A lone histidine, set on a strand, is the only aromatic residue at this site on PtsN, a putative PTS IIA-like nitrogen-regulatory protein from Methylocella silvestris. The rest of the site mixes arginines and acidic residues with leucines, isoleucines and other uncharged residues. The binder is a helical miniprotein of 73 residues.

Target sequence: MTPEQIIGRDGVLLIEKTADKHALLATLAHRLAERAGCDEPALLAAVLKREALGSTGIGDGVAIPHARLANVKNPVGVLAILSRPVDFQAIDDKPVDVAVLLALPETGAGAALEALSCLSRRLRQSGLRADLRRAVSSGAAYEILCADRKP

Starting binder: MKKYARQLLKDLESAGDDLKKLKEILKKIMKQYPYTFSFFKEPFEELMKKGSSKALKSLLIQMIEFIEDEEKQ

The two are predicted to dock like this:
């Protein structure tokens, strides 16, 4: 499973700023609902319910908010890069400027765990977040996300 | 084994911000759910070793979230 199998070219947003964490999640849920063909209010509610258990901000400006949904067959997500970071109550208390919202299947935890692990590994790779933050367009950011980093 | 996953949630609630108890819960997951644990080991190694109780608690919640599905397999 690769990041491009989850995100897709039309799943990347460059955002100047959002009002707060909730506004960011709402924006991501809107785009993700369009991509996944699912009910936007239900998606957002499920994401907020999961987030209430504990922040999905995993540190270094990265968050991977998610929800498990009955009608999702395969993991699908959207990536946002924010020019102005937003407070996300992340585990290292740093604001978040790189966020991926995932819609995950309720059954077959292997696929859901693979998606989370894949994106966490990719987004924590040295230099990637800096490159994403410098992208001048969503297309450029998508190419950076998908770039092969083999020596 | 939903009963074991529920016990982990109860242990987590009882542990509160006690880092020693949270690390004990982590050890239980490492031993009993190596498949689920394997997806968190590499990305969060530093957090698991040296993170705050807040950070470790957040990570444990994520692990327990998926343990139920491993029990179904």
């Amino acid at each position: 499973m690769t990041p491009e199998q989850i995100i897709g070219r039309d799943g990347v947003l460059l955002i100047e700023k959002t009002a707060d964490k909730h506004a960011l999640l709402a924006t991501l849920a809107h785009r993700l609902a369009e991509r996944a063909g699912c009910d936007e209010p239900a998606l957002l509610a499920a994401v907020l319910k999961r987030e209430a258990l504990g922040s999905t901000g995993i540190g270094d400006g990265v968050a991977i908010p998610h929800a498990r949904l009955a009608n999702v067959k395969n993991p699908v997500g959207v990536l946002a890069i924010l020019s102005r970071p937003v407070d996300f109550q992340a585990i290292d208390d740093k604001p978040v400027d790189v966020a991926v919202l995932l819609a995950l299947p309720e059954t077959g935890a292997g696929a859901a765990l693979e998606a989370l692990s894949c994106l966490s590994r990719r987004l924590r790779q040295s230099g990637l977040r800096a490159d994403l933050r410098r992208a001048v367009s969503s297309g450029a950011a998508y190419e950076i996300l998908c770039a092969d980093r083999k020596p | 084994m939903k009963k074991y996953a529920r016990q982990l949630l109860k242990d987590l609630e009882s542990a509160g911000d006690d880092l020693k108890k949270l690390k004990e819960i982590l050890k239980k997951i490492m031993k009993q759910y190596p498949y689920t644990f394997s997806f968190f080991k590499e990305p969060f190694e530093e957090l698991m070793k040296k993170g705050s109780s807040k950070a470790l608690k957040s990570l444990l919640i994520q692990m327990i979230e998926f343990i139920e599905d491993e029990e179904k397999q």

Every structure and binding outcome here comes from computation, not measurement. Each candidate mutates the incumbent, the best binder so far, and is compared with it.

## Position 59

What happens on mutating leucine 59 to phenylalanine? Predicted affinity is lower, and the starting design stays. Binder Leu59, on helix 4, has no steady contact with the target, and the candidate cannot be placed reliably, so contacts do not explain the loss.

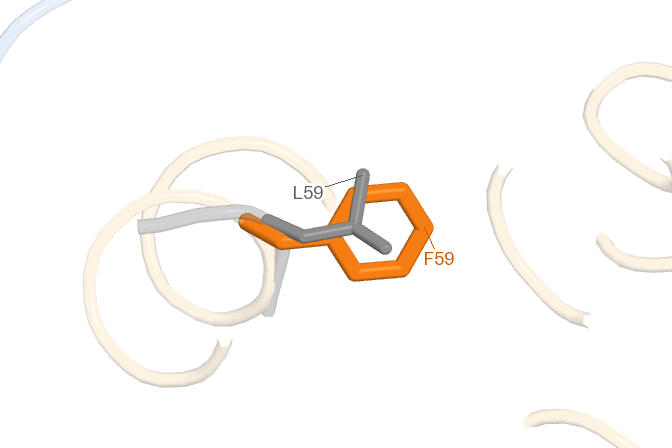
Leucine 59 to phenylalanine is overlaid on the incumbent's pose, old side chain gray and new orange, with no target residue (blue elsewhere) near enough to draw. Here and below, any dashes link polar atoms that lie close in one sampled model; the text follows the consensus of the predictions, so the two can differ.

## Positions 44 and 68

How does the binder take phenylalanine 44 to lysine with glutamate 68 to aspartate? The pair lowers predicted affinity and is dropped. Binder Phe44 rests against target Ile58, while binder Glu68 has no regular partner. The new pose is uncertain; a charge beside isoleucine may be unfavorable, but neither mutation is tested alone.

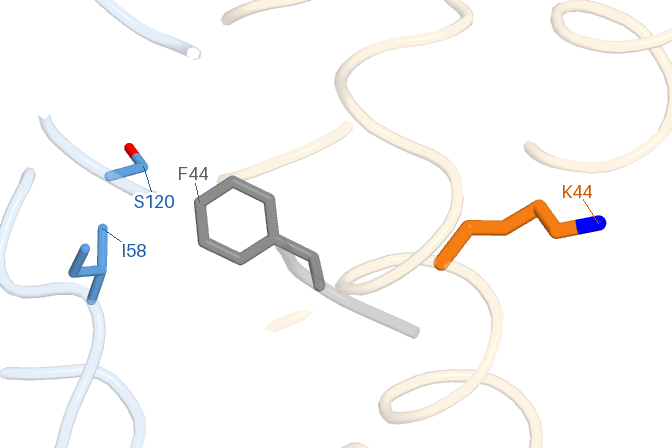
Phenylalanine 44 to lysine is overlaid near target Ile58 and Ser120.

## Position 47

What comes of leucine 47 to lysine? Predicted affinity is lower, so leucine stays. It lies against target Ile91, and although no dependable pose emerges for lysine, a charged tip plausibly suits that hydrophobic contact less well.

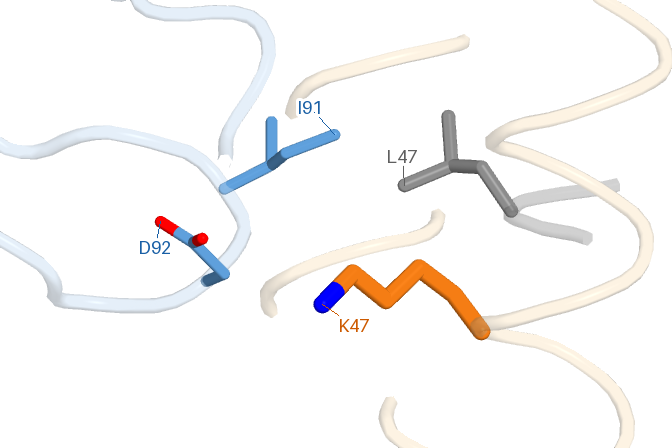
Leucine 47 to lysine appears beside target Ile91 and Asp92.

## Position 40

What does phenylalanine 40 to alanine do? It gives lower predicted affinity and is set aside. The binder's ring touches target Leu113, which a methyl group probably cannot cover, though the candidate's placement is too uncertain to confirm this.

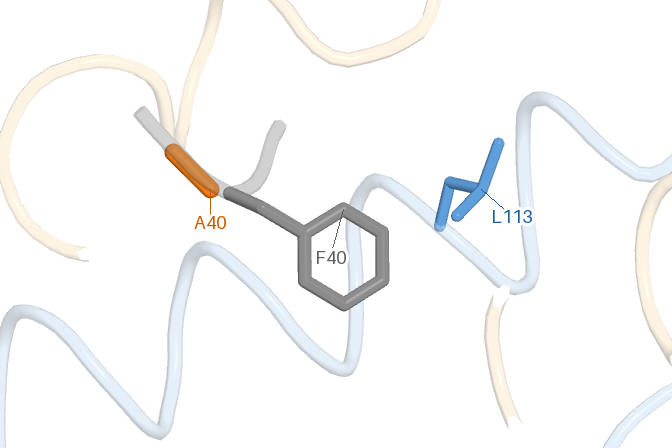
Phenylalanine 40 to alanine is overlaid beside target Leu113.

## Position 69

How does aspartate 69 to tyrosine fare? Predicted affinity is about the same, and the incumbent stays. In the binder's terminal loop, aspartate forms a salt bridge with target Arg68. Tyrosine instead spreads over Arg68 and nearby residues and hydrogen-bonds to the backbone of target Pro105, perhaps an even trade.

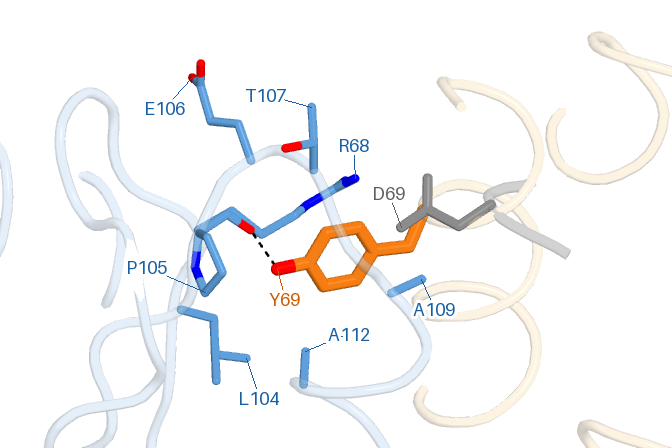
Aspartate 69 to tyrosine is shown among target Arg68, Pro105 and Ala109.

## Positions 65 and 69

What about glutamate 65 to aspartate with aspartate 69 to threonine? With lower predicted affinity, neither is kept. Binder Glu65 pairs with target Arg50 and hydrogen-bonds to target His66, while binder Asp69 pairs with target Arg68. Both salt bridges may suffer, but there is no trustworthy pose to check.

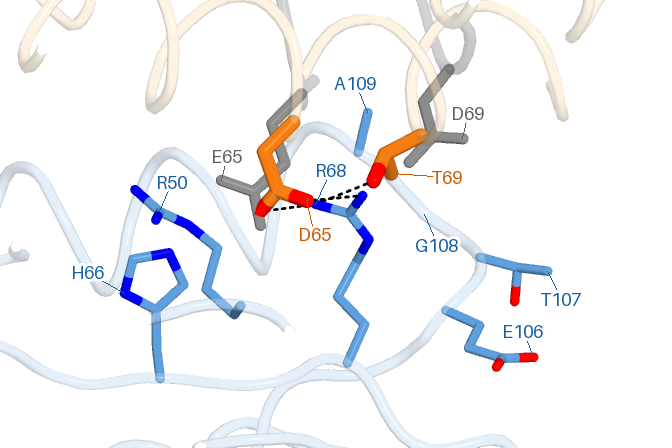
Glutamate 65 to aspartate and aspartate 69 to threonine appear with target Arg50, His66 and Arg68.

## Position 65

And glutamate 65 to aspartate alone? Predicted affinity is again lower, so glutamate remains. The binding geometry is unresolved, but a side chain one carbon shorter may reach less easily from helix 4 to target Arg50 and His66.

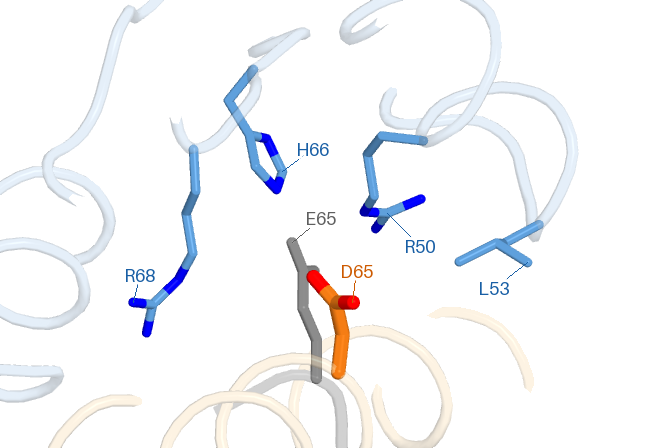
Glutamate 65 to aspartate is drawn with target Arg50 and His66.

## Positions 33, 43, 62 and 65

What follows from tyrosine 33 to phenylalanine, proline 43 to leucine, glutamine 62 to isoleucine and glutamate 65 to tyrosine? Predicted affinity is far higher, and all four enter the new incumbent.

Binder Tyr65 gives up the salt bridge but lies across target Arg50, His66, Ala67 and Arg68, hydrogen-bonding to the Arg68 backbone. Binder Leu43 leans on target Arg124, replacing a backbone hydrogen bond. Binder Ile62 only grazes the target, and Phe33 makes no lasting contact. The tyrosine ring plausibly suits the strand, but the credit belongs to the group.

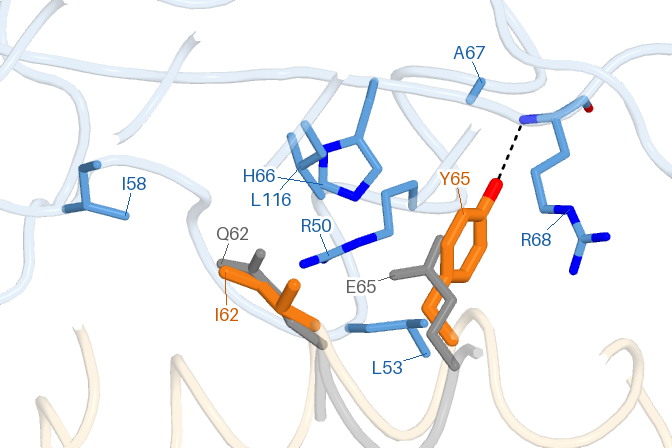
Glutamate 65 to tyrosine and glutamine 62 to isoleucine appear with target Arg50, Ile58, His66 and Arg68.

## Positions 39, 47, 61 and 65

How do phenylalanine 39 to alanine, leucine 47 to arginine, isoleucine 61 to leucine and tyrosine 65 to glutamate combine? They leave predicted affinity far lower and are discarded. Binder Ala39 keeps target Leu113 but loses Glu114 and Ser117, and binder Glu65 covers less of the strand. Binder Arg47 gains a salt bridge to target Asp60 but nears the like charge of Arg124, while binder Leu61 still meets target Leu53. Losing two rings is a likely cause.

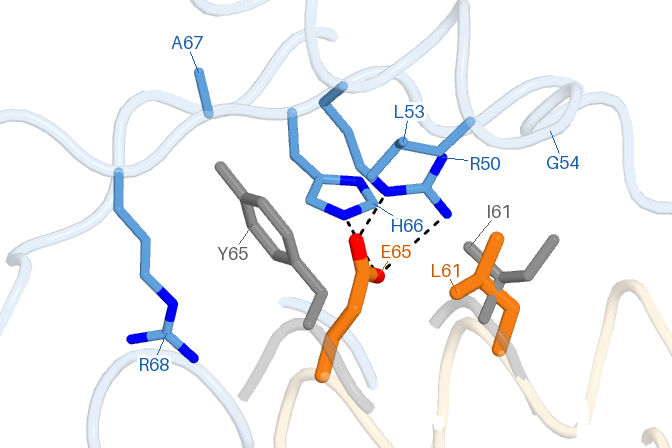
Tyrosine 65 to glutamate and isoleucine 61 to leucine are shown with target Arg50, Leu53 and His66.

## Positions 6 and 39

What is the effect of arginine 6 to lysine with phenylalanine 39 to lysine? Predicted affinity hardly moves, and the incumbent stands. Binder position 6 has no steady target partner. Binder Lys39 keeps the contacts with target Leu113 and Ser117 and forms a salt bridge with Glu114, so its long chain seems able to replace the ring.

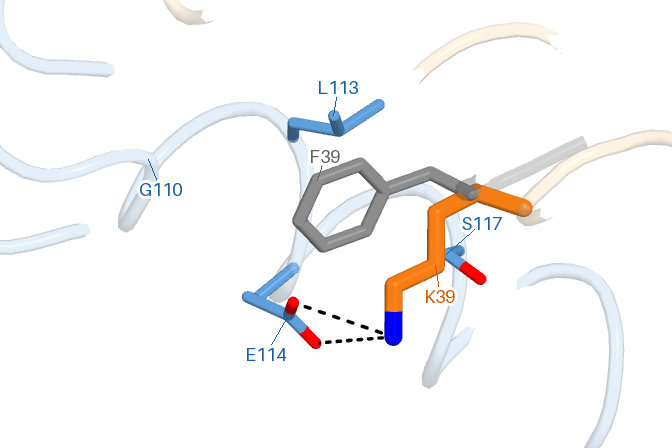
Phenylalanine 39 to lysine appears beside target Leu113, Glu114 and Ser117.

## Positions 40, 42, 69 and 70

Where do phenylalanine 40 to tyrosine, glutamate 42 to serine, aspartate 69 to asparagine and glutamate 70 to aspartate lead? Predicted affinity stays level, and none is adopted. Salt bridges to target Arg121 and Arg68 give way to a hydrogen bond from binder Ser42 and packing by Asn69. Binder Tyr40 keeps target Leu113 but loses Leu116, and binder Asp70 leaves target Ala109. The contacts do not explain why these losses cost so little.

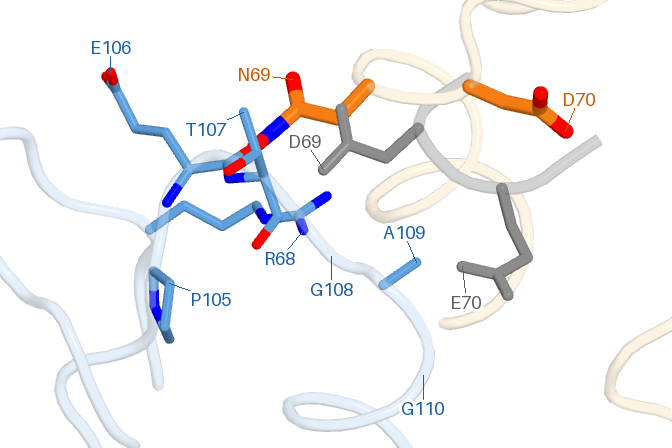
Aspartate 69 to asparagine and glutamate 70 to aspartate are drawn near target Arg68 and Ala109.

## Positions 58 and 66

What results from serine 58 to tyrosine with phenylalanine 66 to glutamate? Far lower predicted affinity rules this candidate out. Binder Ser58 hydrogen-bonds to the backbone of target Ser55, and binder Phe66 nestles among target His66, Arg68, Leu104, Ala112, Leu113 and Leu116. The candidate has no clear pose. Burying a charge in that largely hydrophobic pocket is probably costly, though bulk at 58 may contribute.

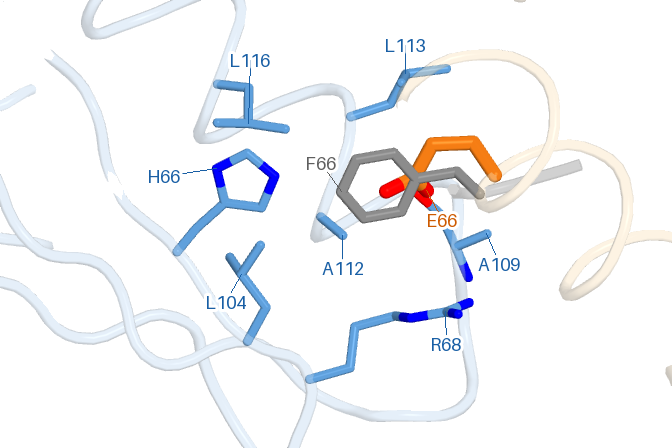
Phenylalanine 66 to glutamate is shown among target His66, Leu104, Leu113 and Leu116.

## Positions 47 and 50

How does the binder respond to leucine 47 to methionine with lysine 50 to arginine? Predicted affinity is higher, making this the incumbent. Binder Met47 touches target Ile58 as well as Ile91. Where lysine has no steady partner, binder Arg50 forms salt bridges with target Asp60 and Asp92 and rests on Ile91. Either mutation may help, since these target loops are both greasy and acidic.

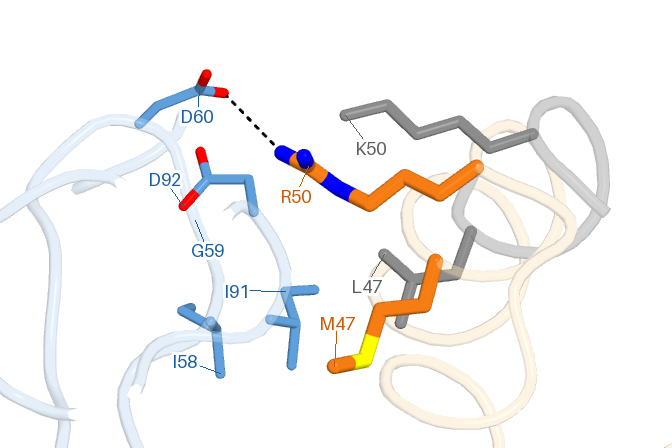
Leucine 47 to methionine and lysine 50 to arginine appear with target Ile58, Asp60, Ile91 and Asp92.

## Tyrosine at 65

What does tyrosine 65 to aspartate bring? Predicted affinity is far lower, and tyrosine is retained. Aspartate pairs with target Arg50 and hydrogen-bonds to target His66, but the packing along the strand disappears. Those polar links apparently cannot replace the ring's broad contact.

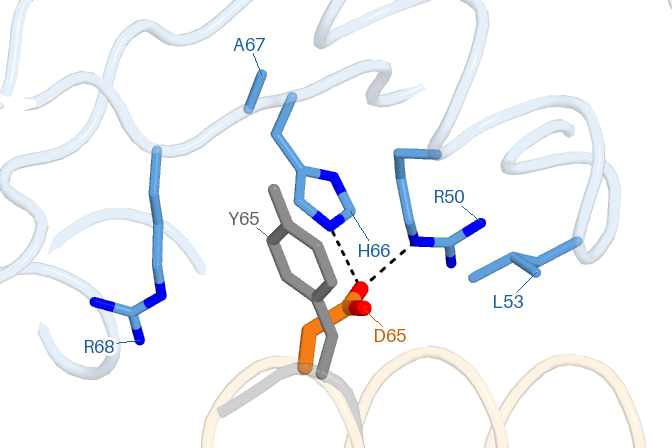
Tyrosine 65 to aspartate is drawn with target Arg50, His66, Ala67 and Arg68.

## Position 39

How does phenylalanine 39 to alanine do by itself? It lowers predicted affinity, so the ring stays. Alanine still touches target Leu113 and keeps its backbone hydrogen bond to Ser117, but no longer packs against Glu114 or Ser117. Since lysine is tolerated here, reach seems to matter more than aromaticity.

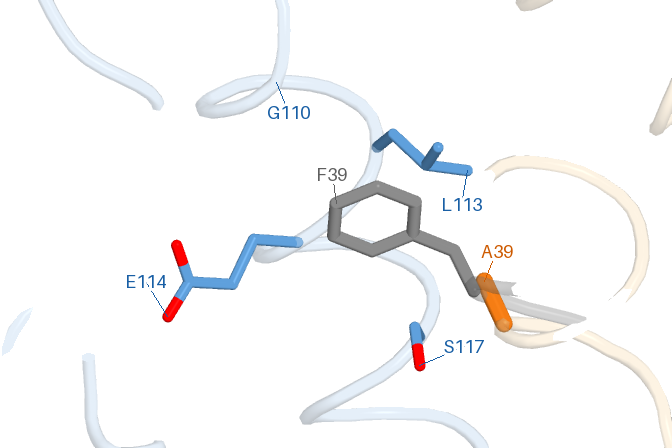
Phenylalanine 39 to alanine appears beside target Leu113, Glu114 and Ser117.

## Positions 39, 50, 61 and 65

What of phenylalanine 39 to methionine, arginine 50 to lysine, isoleucine 61 to glutamine and tyrosine 65 to tryptophan? The set has far lower predicted affinity and is rejected. It alters the binder's partners for target Leu113, Asp60, Leu53 and His66 at once. Without a reliable model of the complex, no single mutation can be blamed.

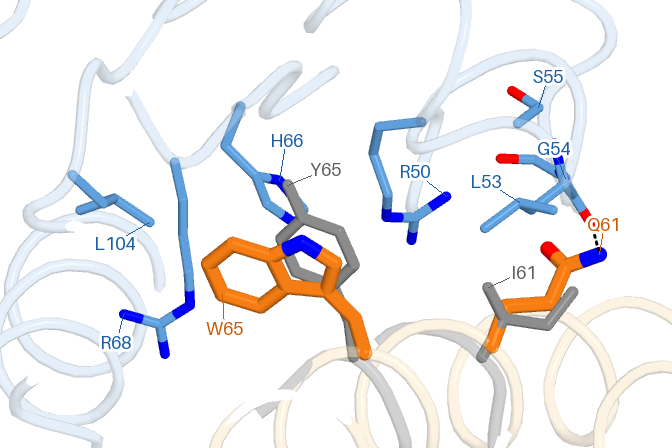
Tyrosine 65 to tryptophan and isoleucine 61 to glutamine are shown with target Arg50, Leu53 and His66.

## Position 42

What happens with glutamate 42 to aspartate? Higher predicted affinity makes this candidate the incumbent. Binder Glu42 only brushes target Arg121 and Arg124 in the previous incumbent, whereas Asp42 forms a salt bridge with Arg121. The shorter, less flexible side chain may hold its charge in a better place.

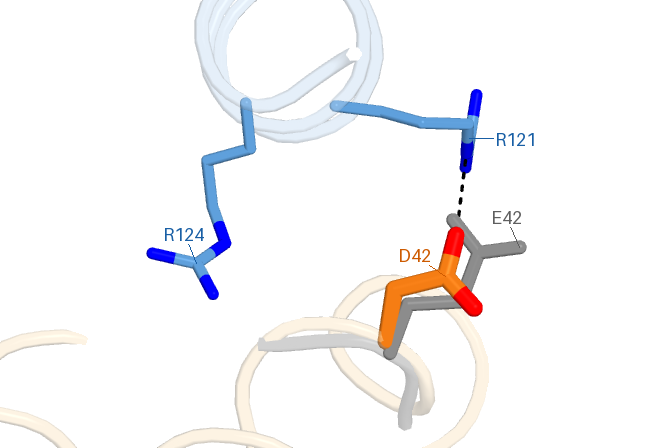
Glutamate 42 to aspartate is drawn beside target Arg121 and Arg124.

## Position 65 revisited

With Asp42 in the binder, how does tyrosine 65 to aspartate fare? Once more predicted affinity is far lower, and the incumbent holds. Aspartate makes the same polar links to target Arg50 and His66 and loses the same strand packing, again suggesting that coverage matters. Binder Arg50 also loses target Asp60 and Ile91.

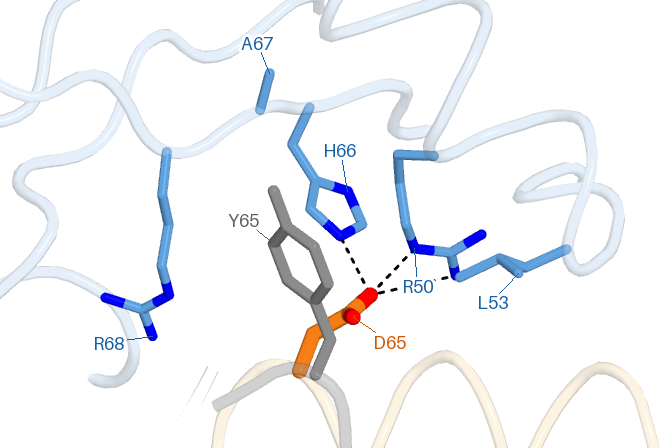
Tyrosine 65 to aspartate appears with target Arg50, His66, Ala67 and Arg68.

## What the target wants

The best design is the candidate that introduces Asp42, with far higher predicted affinity than the start and a confidently modelled interface. It also carries Phe33, Leu43, Met47, Arg50, Ile62 and Tyr65.

Final binder: MKKYARQLLKDLESAGDDLKKLKEILKKIMKQFPYTFSFFKDLFEEMMKRGSSKALKSLLIIMIYFIEDEEKQ

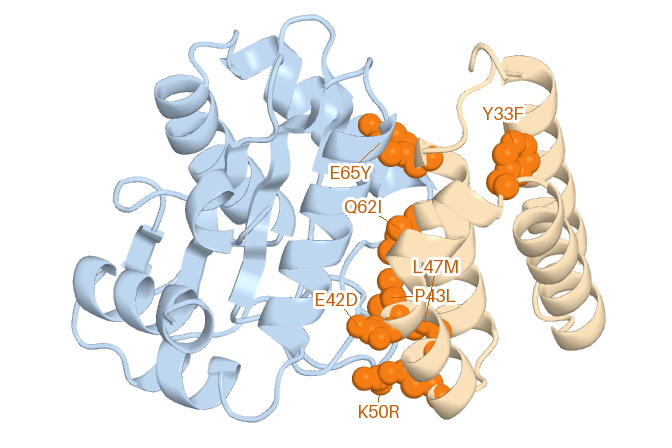
The final complex shows the target in pale blue and the binder in pale orange, with mutated side chains as orange spheres.

On binder helix 4, the predictions favor two neighboring rings: tyrosine at 65, across target Arg50 and the His66 strand, and phenylalanine at 66, in the leucine-lined pocket. On helix 3, they favor a long side chain at 39 and an aromatic one at 40, both against target Leu113, and a hydrophobic residue at 47 against target Ile91.

Around that core they favor matched charges, with aspartate at 42 for target Arg121 and, as tested alongside Met47, arginine at 50 for target Asp60 and Asp92. Binder position 69 appears permissive. The predictions argue against alanine at 39 or 40, lysine at 47 and aspartate at 65. Less certainly, because the mutations come with others, they also disfavor lysine at 44 and glutamate at 66.